Interviewer: This site on thioredoxin 1 from Aquitalea magnusonii mixes two kinds of chemistry: nonpolar side chains that gain from being covered, and polar groups that need new partners once water is displaced. A nanobody has to accommodate both.

The target sequence is: MAFNSTFTPQDQEATAEQLASERGWLLLEFGAPWCAHCQAAQPLLAAAMQAHPQLAHRKIEDGKGRRLGRTFAVKLWPTLILLRDGQEAGRLVRPDNAAAIRQLLDQATANS

The starting nanobody is: EVQLVESGGGLVQAGGSLRLSCVASGITDGLNNAAWYRQPPGNERDWVATIYDGKTYYADSVKGRFTVSRDNAKNTLYLQMNSLEPEDTATYYCWDYSRNIWGQGTLVTVSS

The predicted pose of the binder on its target:
Amino acid sequence: MAFNSTFTPQDQEATAEQLASERGWLLLEFGAPWCAHCQAAQPLLAAAMQAHPQLAHRKIEDGKGRRLGRTFAVKLWPTLILLRDGQEAGRLVRPDNAAAIRQLLDQATANS
Amino acid sequence: EVQLVESGGGLVQAGGSLRLSCVASGITDGLNNAAWYRQPPGNERDWVATIYDGKTYYADSVKGRFTVSRDNAKNTLYLQMNSLEPEDTATYYCWDYSRNIWGQGTLVTVSS
Repeated sequence: MAFNSTFTPQDQEATAEQLASERGWLLLEFGAPWCAHCQAAQPLLAAAMQAHPQLAHRKIEDGKGRRLGRTFAVKLWPTLILLRDGQEAGRLVRPDNAAAIRQLLDQATANS
Repeated sequence: EVQLVESGGGLVQAGGSLRLSCVASGITDGLNNAAWYRQPPGNERDWVATIYDGKTYYADSVKGRFTVSRDNAKNTLYLQMNSLEPEDTATYYCWDYSRNIWGQGTLVTVSS
């Protein structure tokens, strides 16, 4: 299952430059473990990702002093951003159903 | 097969307490990242509390009244619910982040 339940440790986070140079499909999830909207979205995201077992998923903690959230202009949590070869293919802010998330992720299946 | 089984629900008067248990079977590494959700009658499932990376997090509506904890030797997640109010009436579900599995739920009814 591709769904990642664990925030990337800060000392292991890719830089914005590294993300821009990565090939392939990547789902970024910005949020925080204390965020109620983020927690409500977790089972929905997990359900949607069952159709995408090979999609890479990185869970990124955001907040004051966190550069990636600023680089991607994240304003609200959670924000899901689908990248292809480092370029944003689409995003969802505070998704509230698995079908909406699935629709975002289906771009990866359609282009693989 | 991994299964989660909730127990400890029942009828309790407002101001009372209950302790819910969620026992995981078919696992060897414990419930490291797990959460409680609840579904009030006629409503959607809401986040209640999470254990994540050794820390606990709570929805605002339950902060100070509920305590989530675990005993990995018994593969069990607990929810201690104090100062219960009628609005806490719901079916309470355990969710395992890593495995994306739900328990069957245990009904809590709080009467005035």

Where does it sit?

Designer: Against a helix, the loop before it and the target's N-terminal segment. All structures and binding effects here are computed, with nothing measured experimentally. Numbering runs sequentially along each chain, without an antibody scheme.

Interviewer: W95R replaces the binder's CDR3 tryptophan, which rests against target Phe3, Gln42, Pro43 and Ala46. Is this candidate expected to keep, gain or lose binding?

Designer: Likely to lose a great deal. No reliable pose emerges, so new contacts are unknown. A flexible, charged arginine probably substitutes poorly for a broad ring on this largely nonpolar patch.

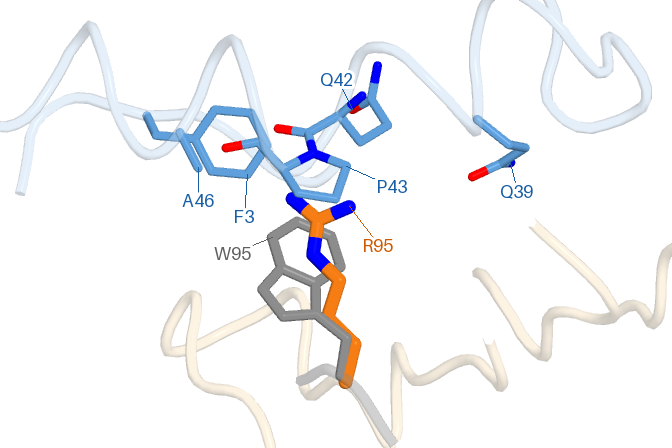
W95R overlaid on the earlier pose, with the old side chain gray, the new one orange, and target residues including Phe3, Pro43 and Ala46 blue. These views use one predicted model apiece and draw its polar contacts as dashes; the text goes by what most predictions agree on, which may be fewer bonds.

Interviewer: N100Y changes a CDR3 asparagine touching target Met1 and Ala46. Summarise the consequence.

Designer: Greatly reduced predicted binding. Tyr100 touches target Met1 and Phe3 and hydrogen-bonds to the Phe3 backbone, while binder Thr50 gains a bond to target Gln39. But target Ala46 loses its contact with this position, and Phe3 parts from binder Trp95. The ring may be too bulky.

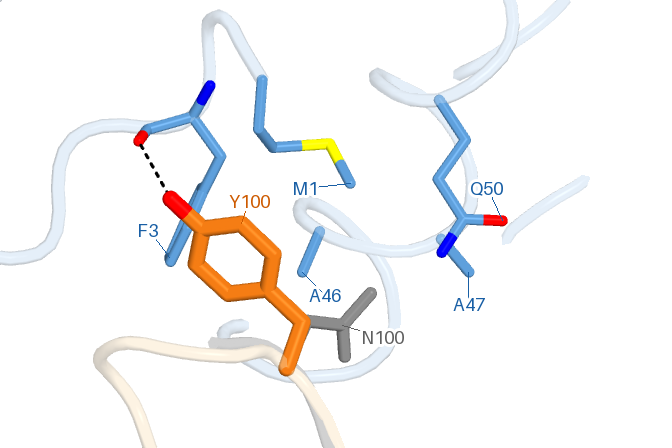
N100Y beside target Met1, Phe3 and Ala46.

Interviewer: In CDR1, Asn33 only grazes target Ser5. N33H would impair recognition: true?

Designer: Not true; recognition is predicted to improve, making this the running best. His33 hydrogen-bonds to target Ser5 and lies against Thr6. Its larger polar ring seems to bridge a gap that asparagine leaves.

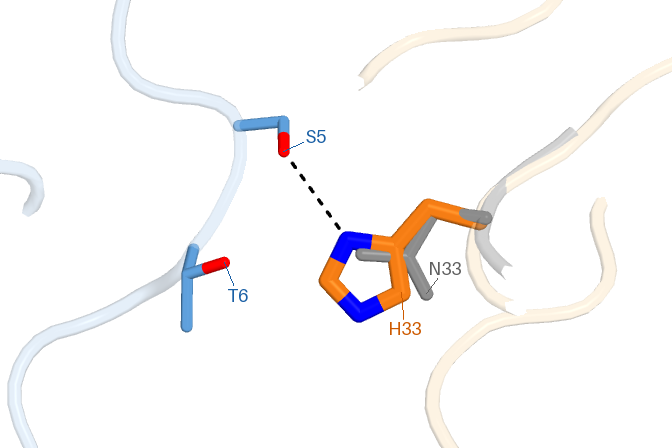
N33H beside target Ser5 and Thr6.

Interviewer: Y57A/R99K changes CDR2 Tyr57, which covers target Pro33 and Trp34, and CDR3 Arg99, which brushes target Met1. True or false: this favors binding over the running best.

Designer: False; predicted binding falls. Ala57 still meets target Trp34 but misses Pro33, and binder His33 shifts its packing from target Thr6 to Ser5. Lost ring packing is a plausible cause, though the two mutations are not separated.

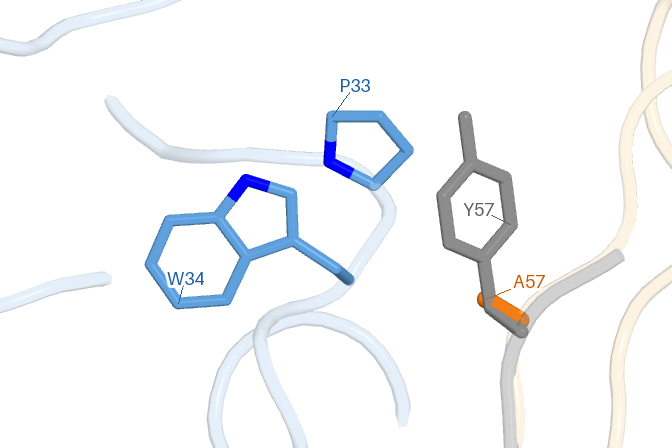
Y57A beside target Pro33 and Trp34.

Interviewer: W95Q/R99V replaces the tryptophan spanning target Phe3 and the helix, plus the arginine near target Met1. Weaker or stronger?

Designer: Much weaker, in the prediction, with no trustworthy pose. Glutamine is neutral, so missing ring surface may matter apart from charge, although R99V could contribute.

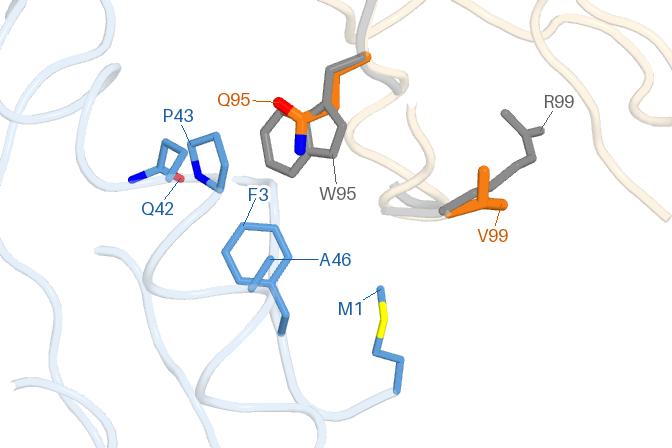
W95Q/R99V overlaid on the earlier pose, near target Met1, Phe3, Pro43 and Ala46.

Interviewer: Y52P/R99K alters that same arginine and CDR2 Tyr52, which contacts target Thr6 and Phe7 and hydrogen-bonds to the Phe7 backbone. Is binding kept, gained or lost?

Designer: A large loss is expected, and the binder cannot be placed reliably. Proline has neither tyrosine's reach nor its hydroxyl and may distort CDR2, but its effect is not isolated.

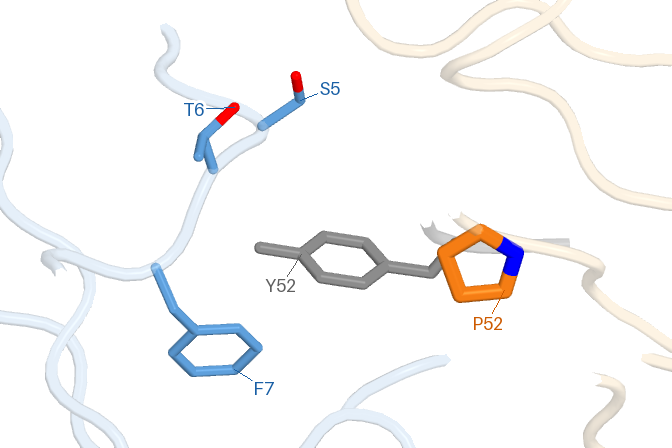
Y52P overlaid on the earlier pose, near target Ser5, Thr6 and Phe7.

Interviewer: Y52Q/Y97T changes that tyrosine together with CDR3 Tyr97, which hydrogen-bonds to target Gln39 and leans on Gln39 and Gln42. What is the consequence?

Designer: Predicted binding is about unaltered, so the running best stays. Gln52 bonds to the backbone of target Ser5, while Thr97 scarcely reaches target Phe3 and Ser5. One backbone bond may replace another, or the mutations may offset each other.

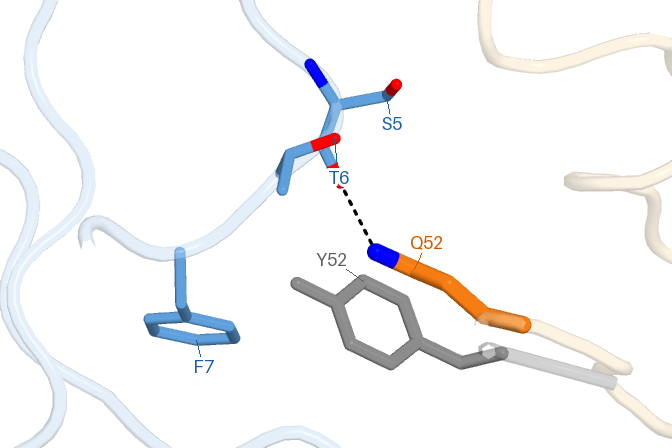
Y52Q beside target Ser5, Thr6 and Phe7.

Interviewer: Y52F/N100G removes the hydroxyl bonded to target Phe7 and the side chain touching target Met1 and Ala46. Is it true that recognition would suffer?

Designer: True, and severely, as modelled. Neither new residue holds a stable target contact, and binder Trp95 loses target Phe3 and Gln42. Removing two attachments at once probably loosens the hold on the N-terminal segment.

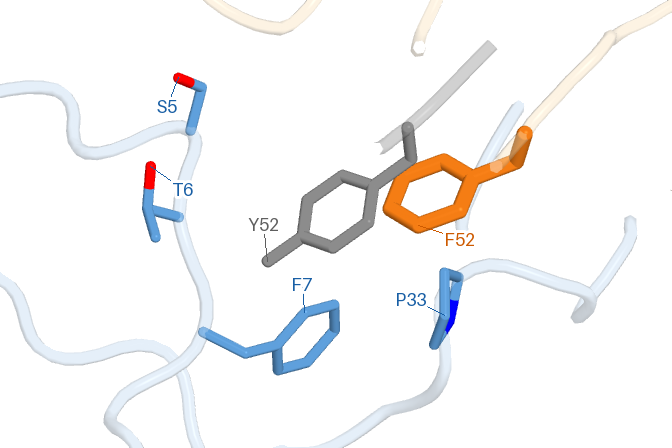
Y52F beside target Ser5, Thr6, Phe7 and Pro33.

Interviewer: H33T/S98E replaces the histidine engaging target Ser5 and Thr6, and a CDR3 serine skimming target Met1 and Ser5. True or false: binding benefits.

Designer: False; computed binding drops sharply. Thr33 hardly meets target Thr6, and Glu98 only brushes target Ser5. Threonine appears too short for histidine's hydrogen bond, though the added charge could also cost something.

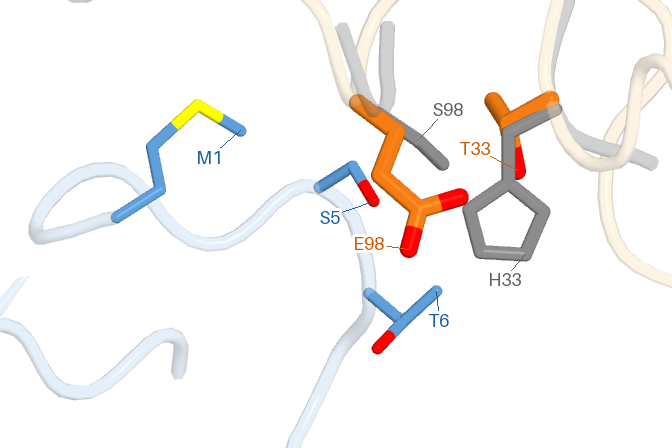
H33T/S98E beside target Met1, Ser5 and Thr6.

Interviewer: W95N alone changes the ring lying on target Phe3, Gln42, Pro43 and Ala46. Weaker than the running best, or stronger?

Designer: Far weaker is the prediction, without a dependable pose. A neutral replacement does poorly by itself, supporting the inference that this position needs a large nonpolar surface.

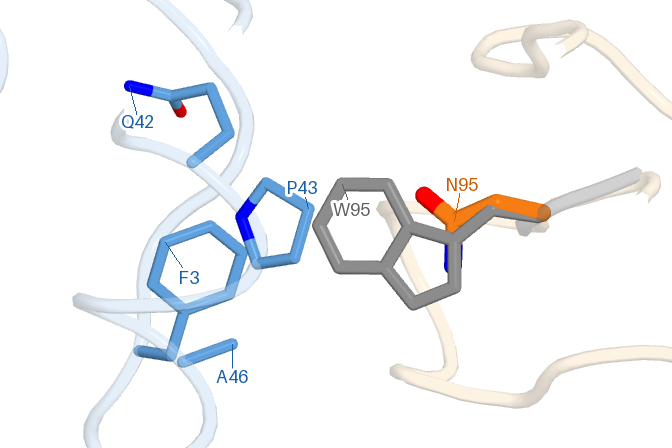
W95N overlaid on the earlier pose, near target Phe3, Gln42, Pro43 and Ala46.

Interviewer: Y97T/N100V replaces the tyrosine on target Gln39 and Gln42 and the asparagine on target Met1 and Ala46. Should it keep, gain or lose binding?

Designer: It is expected to gain, and becomes the running best, retaining His33. Thr97 settles against target Phe3 and Ser5, and Val100 against target Met1, Phe3 and Ala46. Binder His33 adds packing with target Ser5 and binder Thr50 bonds to target Gln39, although Trp95 gives up target Phe3 and Gln42. Compact, branched side chains may let the N-terminal segment fit closer; the credit belongs to the pair.

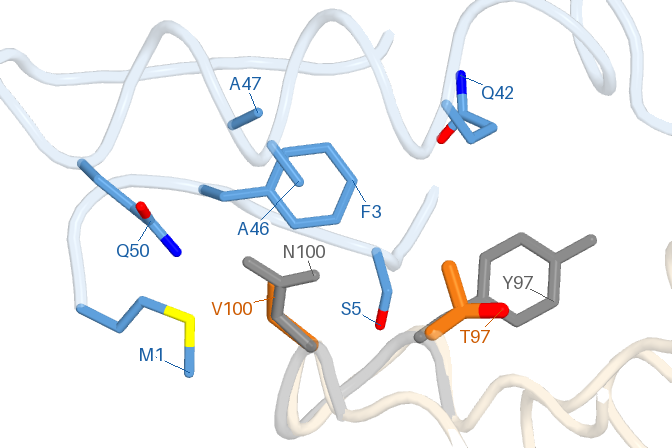
Y97T/N100V beside target Met1, Phe3, Ser5, Gln42 and Ala46.

Interviewer: V100T puts a hydroxyl where valine meets target Met1, Phe3 and Ala46. Summarise the effect.

Designer: Essentially unchanged predicted binding, so Val100 stays. Threonine keeps the same partners, and binder Ser98 gains a hydrogen bond to target Ser5. The shared branched shape seems to matter more than strict hydrophobicity.

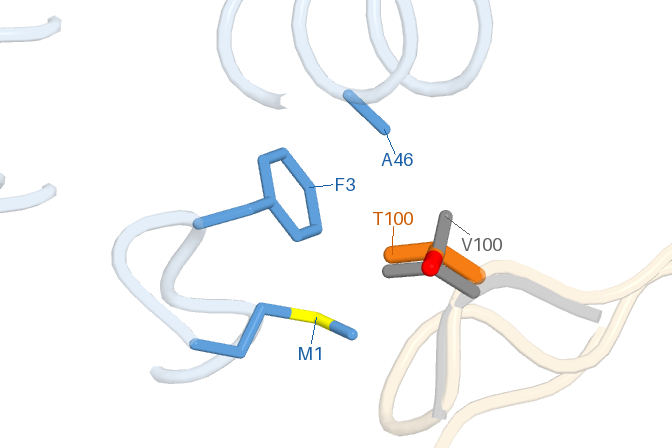
V100T beside target Met1, Phe3 and Ala46.

Interviewer: T50S/Y57V shrinks two CDR2 residues, the threonine bonded to target Gln39 and the tyrosine over target Pro33 and Trp34. Recognition would be impaired: true?

Designer: True; the predicted loss is large. Ser50 preserves the bond, while Val57 touches target Trp34 and Gln39 but not Pro33. Binder Trp47 and Tyr52 pick up target Ala40 and Pro33 respectively, yet binder His33 and Thr97 stop packing against target Ser5. The missing ring is a likely cause, without excluding T50S.

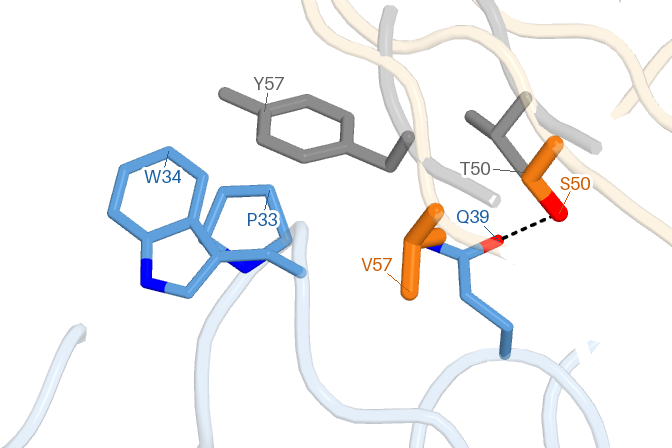
T50S/Y57V beside target Pro33, Trp34 and Gln39.

Interviewer: Y57L changes only that tyrosine on target Pro33 and Trp34. True or false: it favors binding.

Designer: False; modelled binding is far poorer. Leu57 retains only target Trp34. Binder His33 loses a bond to target Ser5 and contact with Thr6, and binder Tyr52 stops packing against target Phe7. Hydrophobicity alone seems insufficient: aromatic faces stack well on proline, and this one may also steady the neighbouring contacts.

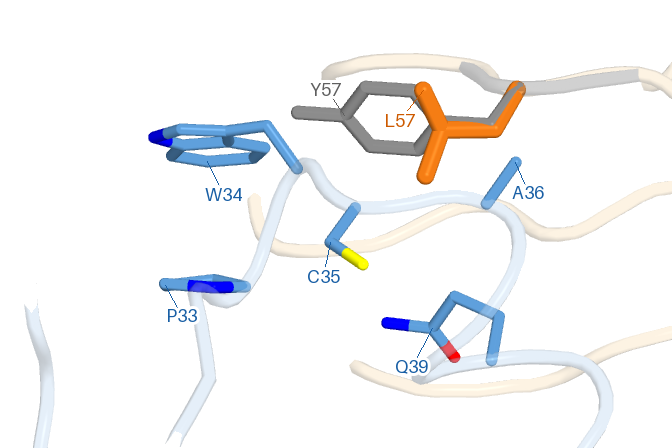
Y57L near target Pro33, Trp34 and Ala36, with the old binder overlaid on the new pose.

Interviewer: Y52F alone removes the hydroxyl from the tyrosine that touches target Thr6 and Phe7 and bonds to the Phe7 backbone. Weaker or stronger?

Designer: Much weaker, as computed. Phe52 contacts target Ser5 and Phe7 but cannot make that bond. Binder His33 also loses its bond to the target's Ser5 backbone and its packing with Ser5 and Thr6. A polar link to the backbone appears important, which fits the tolerated Gln52 candidate.

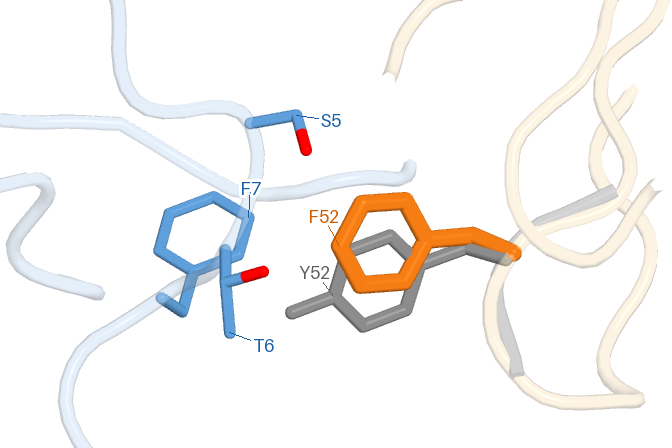
Y52F beside target Ser5, Thr6 and Phe7.

Interviewer: T50Q/W95M replaces the threonine bonded to target Gln39 and the tryptophan now resting on target Pro43 and Ala46. Is binding expected to hold, rise or fall?

Designer: Expected to fall steeply, and the pose changes. Gln50 contacts target Ala36 and bonds to its backbone instead, while Met95 reaches only target Pro43. Lengthening one side chain while slimming the other may spoil the fit along the helix.

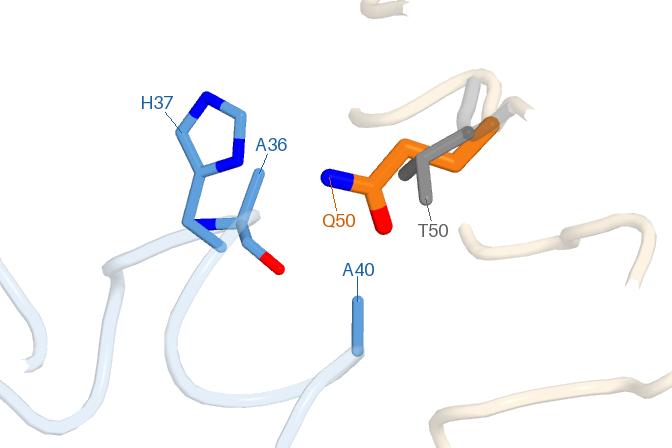
T50Q near target Ala36, His37 and Ala40, with the old binder overlaid on the new pose.

Interviewer: Y57R/V100H changes the tyrosine on target Pro33 and Trp34 and the valine among target Met1, Phe3 and Ala46. What follows for binding?

Designer: A large predicted reduction, with no pose reliable enough to read contacts from. Charge at 57 and bulk at 100 could each disturb nonpolar packing, but their shares are unknown.

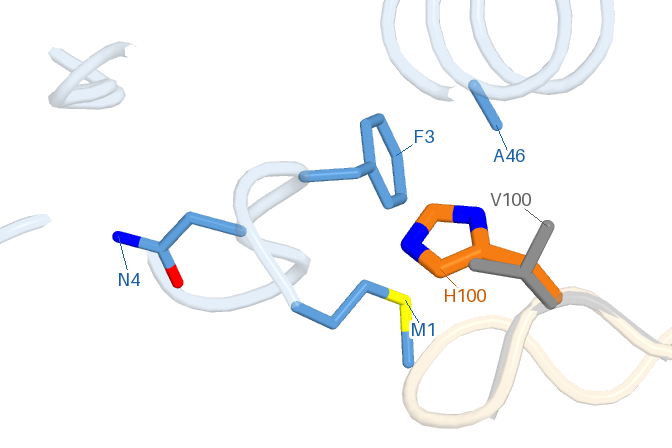
V100H overlaid on the earlier pose, near target Met1, Phe3 and Ala46.

Interviewer: Which design is best overall?

Designer: N33H/Y97T/N100V, predicted to bind far better than the start, with a confidently modelled interface.

Its sequence is: EVQLVESGGGLVQAGGSLRLSCVASGITDGLNHAAWYRQPPGNERDWVATIYDGKTYYADSVKGRFTVSRDNAKNTLYLQMNSLEPEDTATYYCWDTSRVIWGQGTLVTVSS

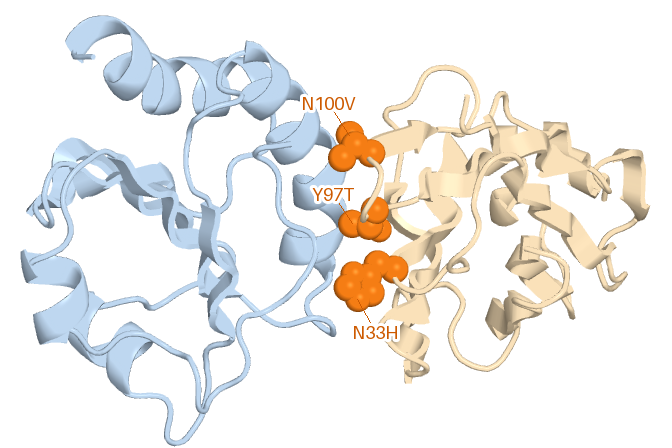
The whole final complex, with the target pale blue, the binder pale orange and the N33H/Y97T/N100V side chains as orange spheres.

Interviewer: What does this target want from a binder?

Designer: The predictions favor aromatic rings over the target's prolines: binder Trp95 on Pro43 and Ala46, and binder Tyr57 on Pro33 and Trp34. The binder's framework Tyr37, Trp47 and Trp102 also line the helix, though no candidate varies them, and its Tyr37 and Thr50 hydrogen-bond to target Gln39.

Along the N-terminal segment, they favor hydrogen-bonding side chains with enough reach: binder His33 for target Ser5, and binder Tyr52 for the target's Phe7 backbone. Around target Phe3 they favor a compact, branched pair, threonine at binder position 97 with valine or threonine at 100.

They disfavor polar or charged replacements at binder position 95, nonaromatic residues at 57, a side chain unable to hydrogen-bond at 52, and a bulky ring at 100, even one that adds a hydrogen bond.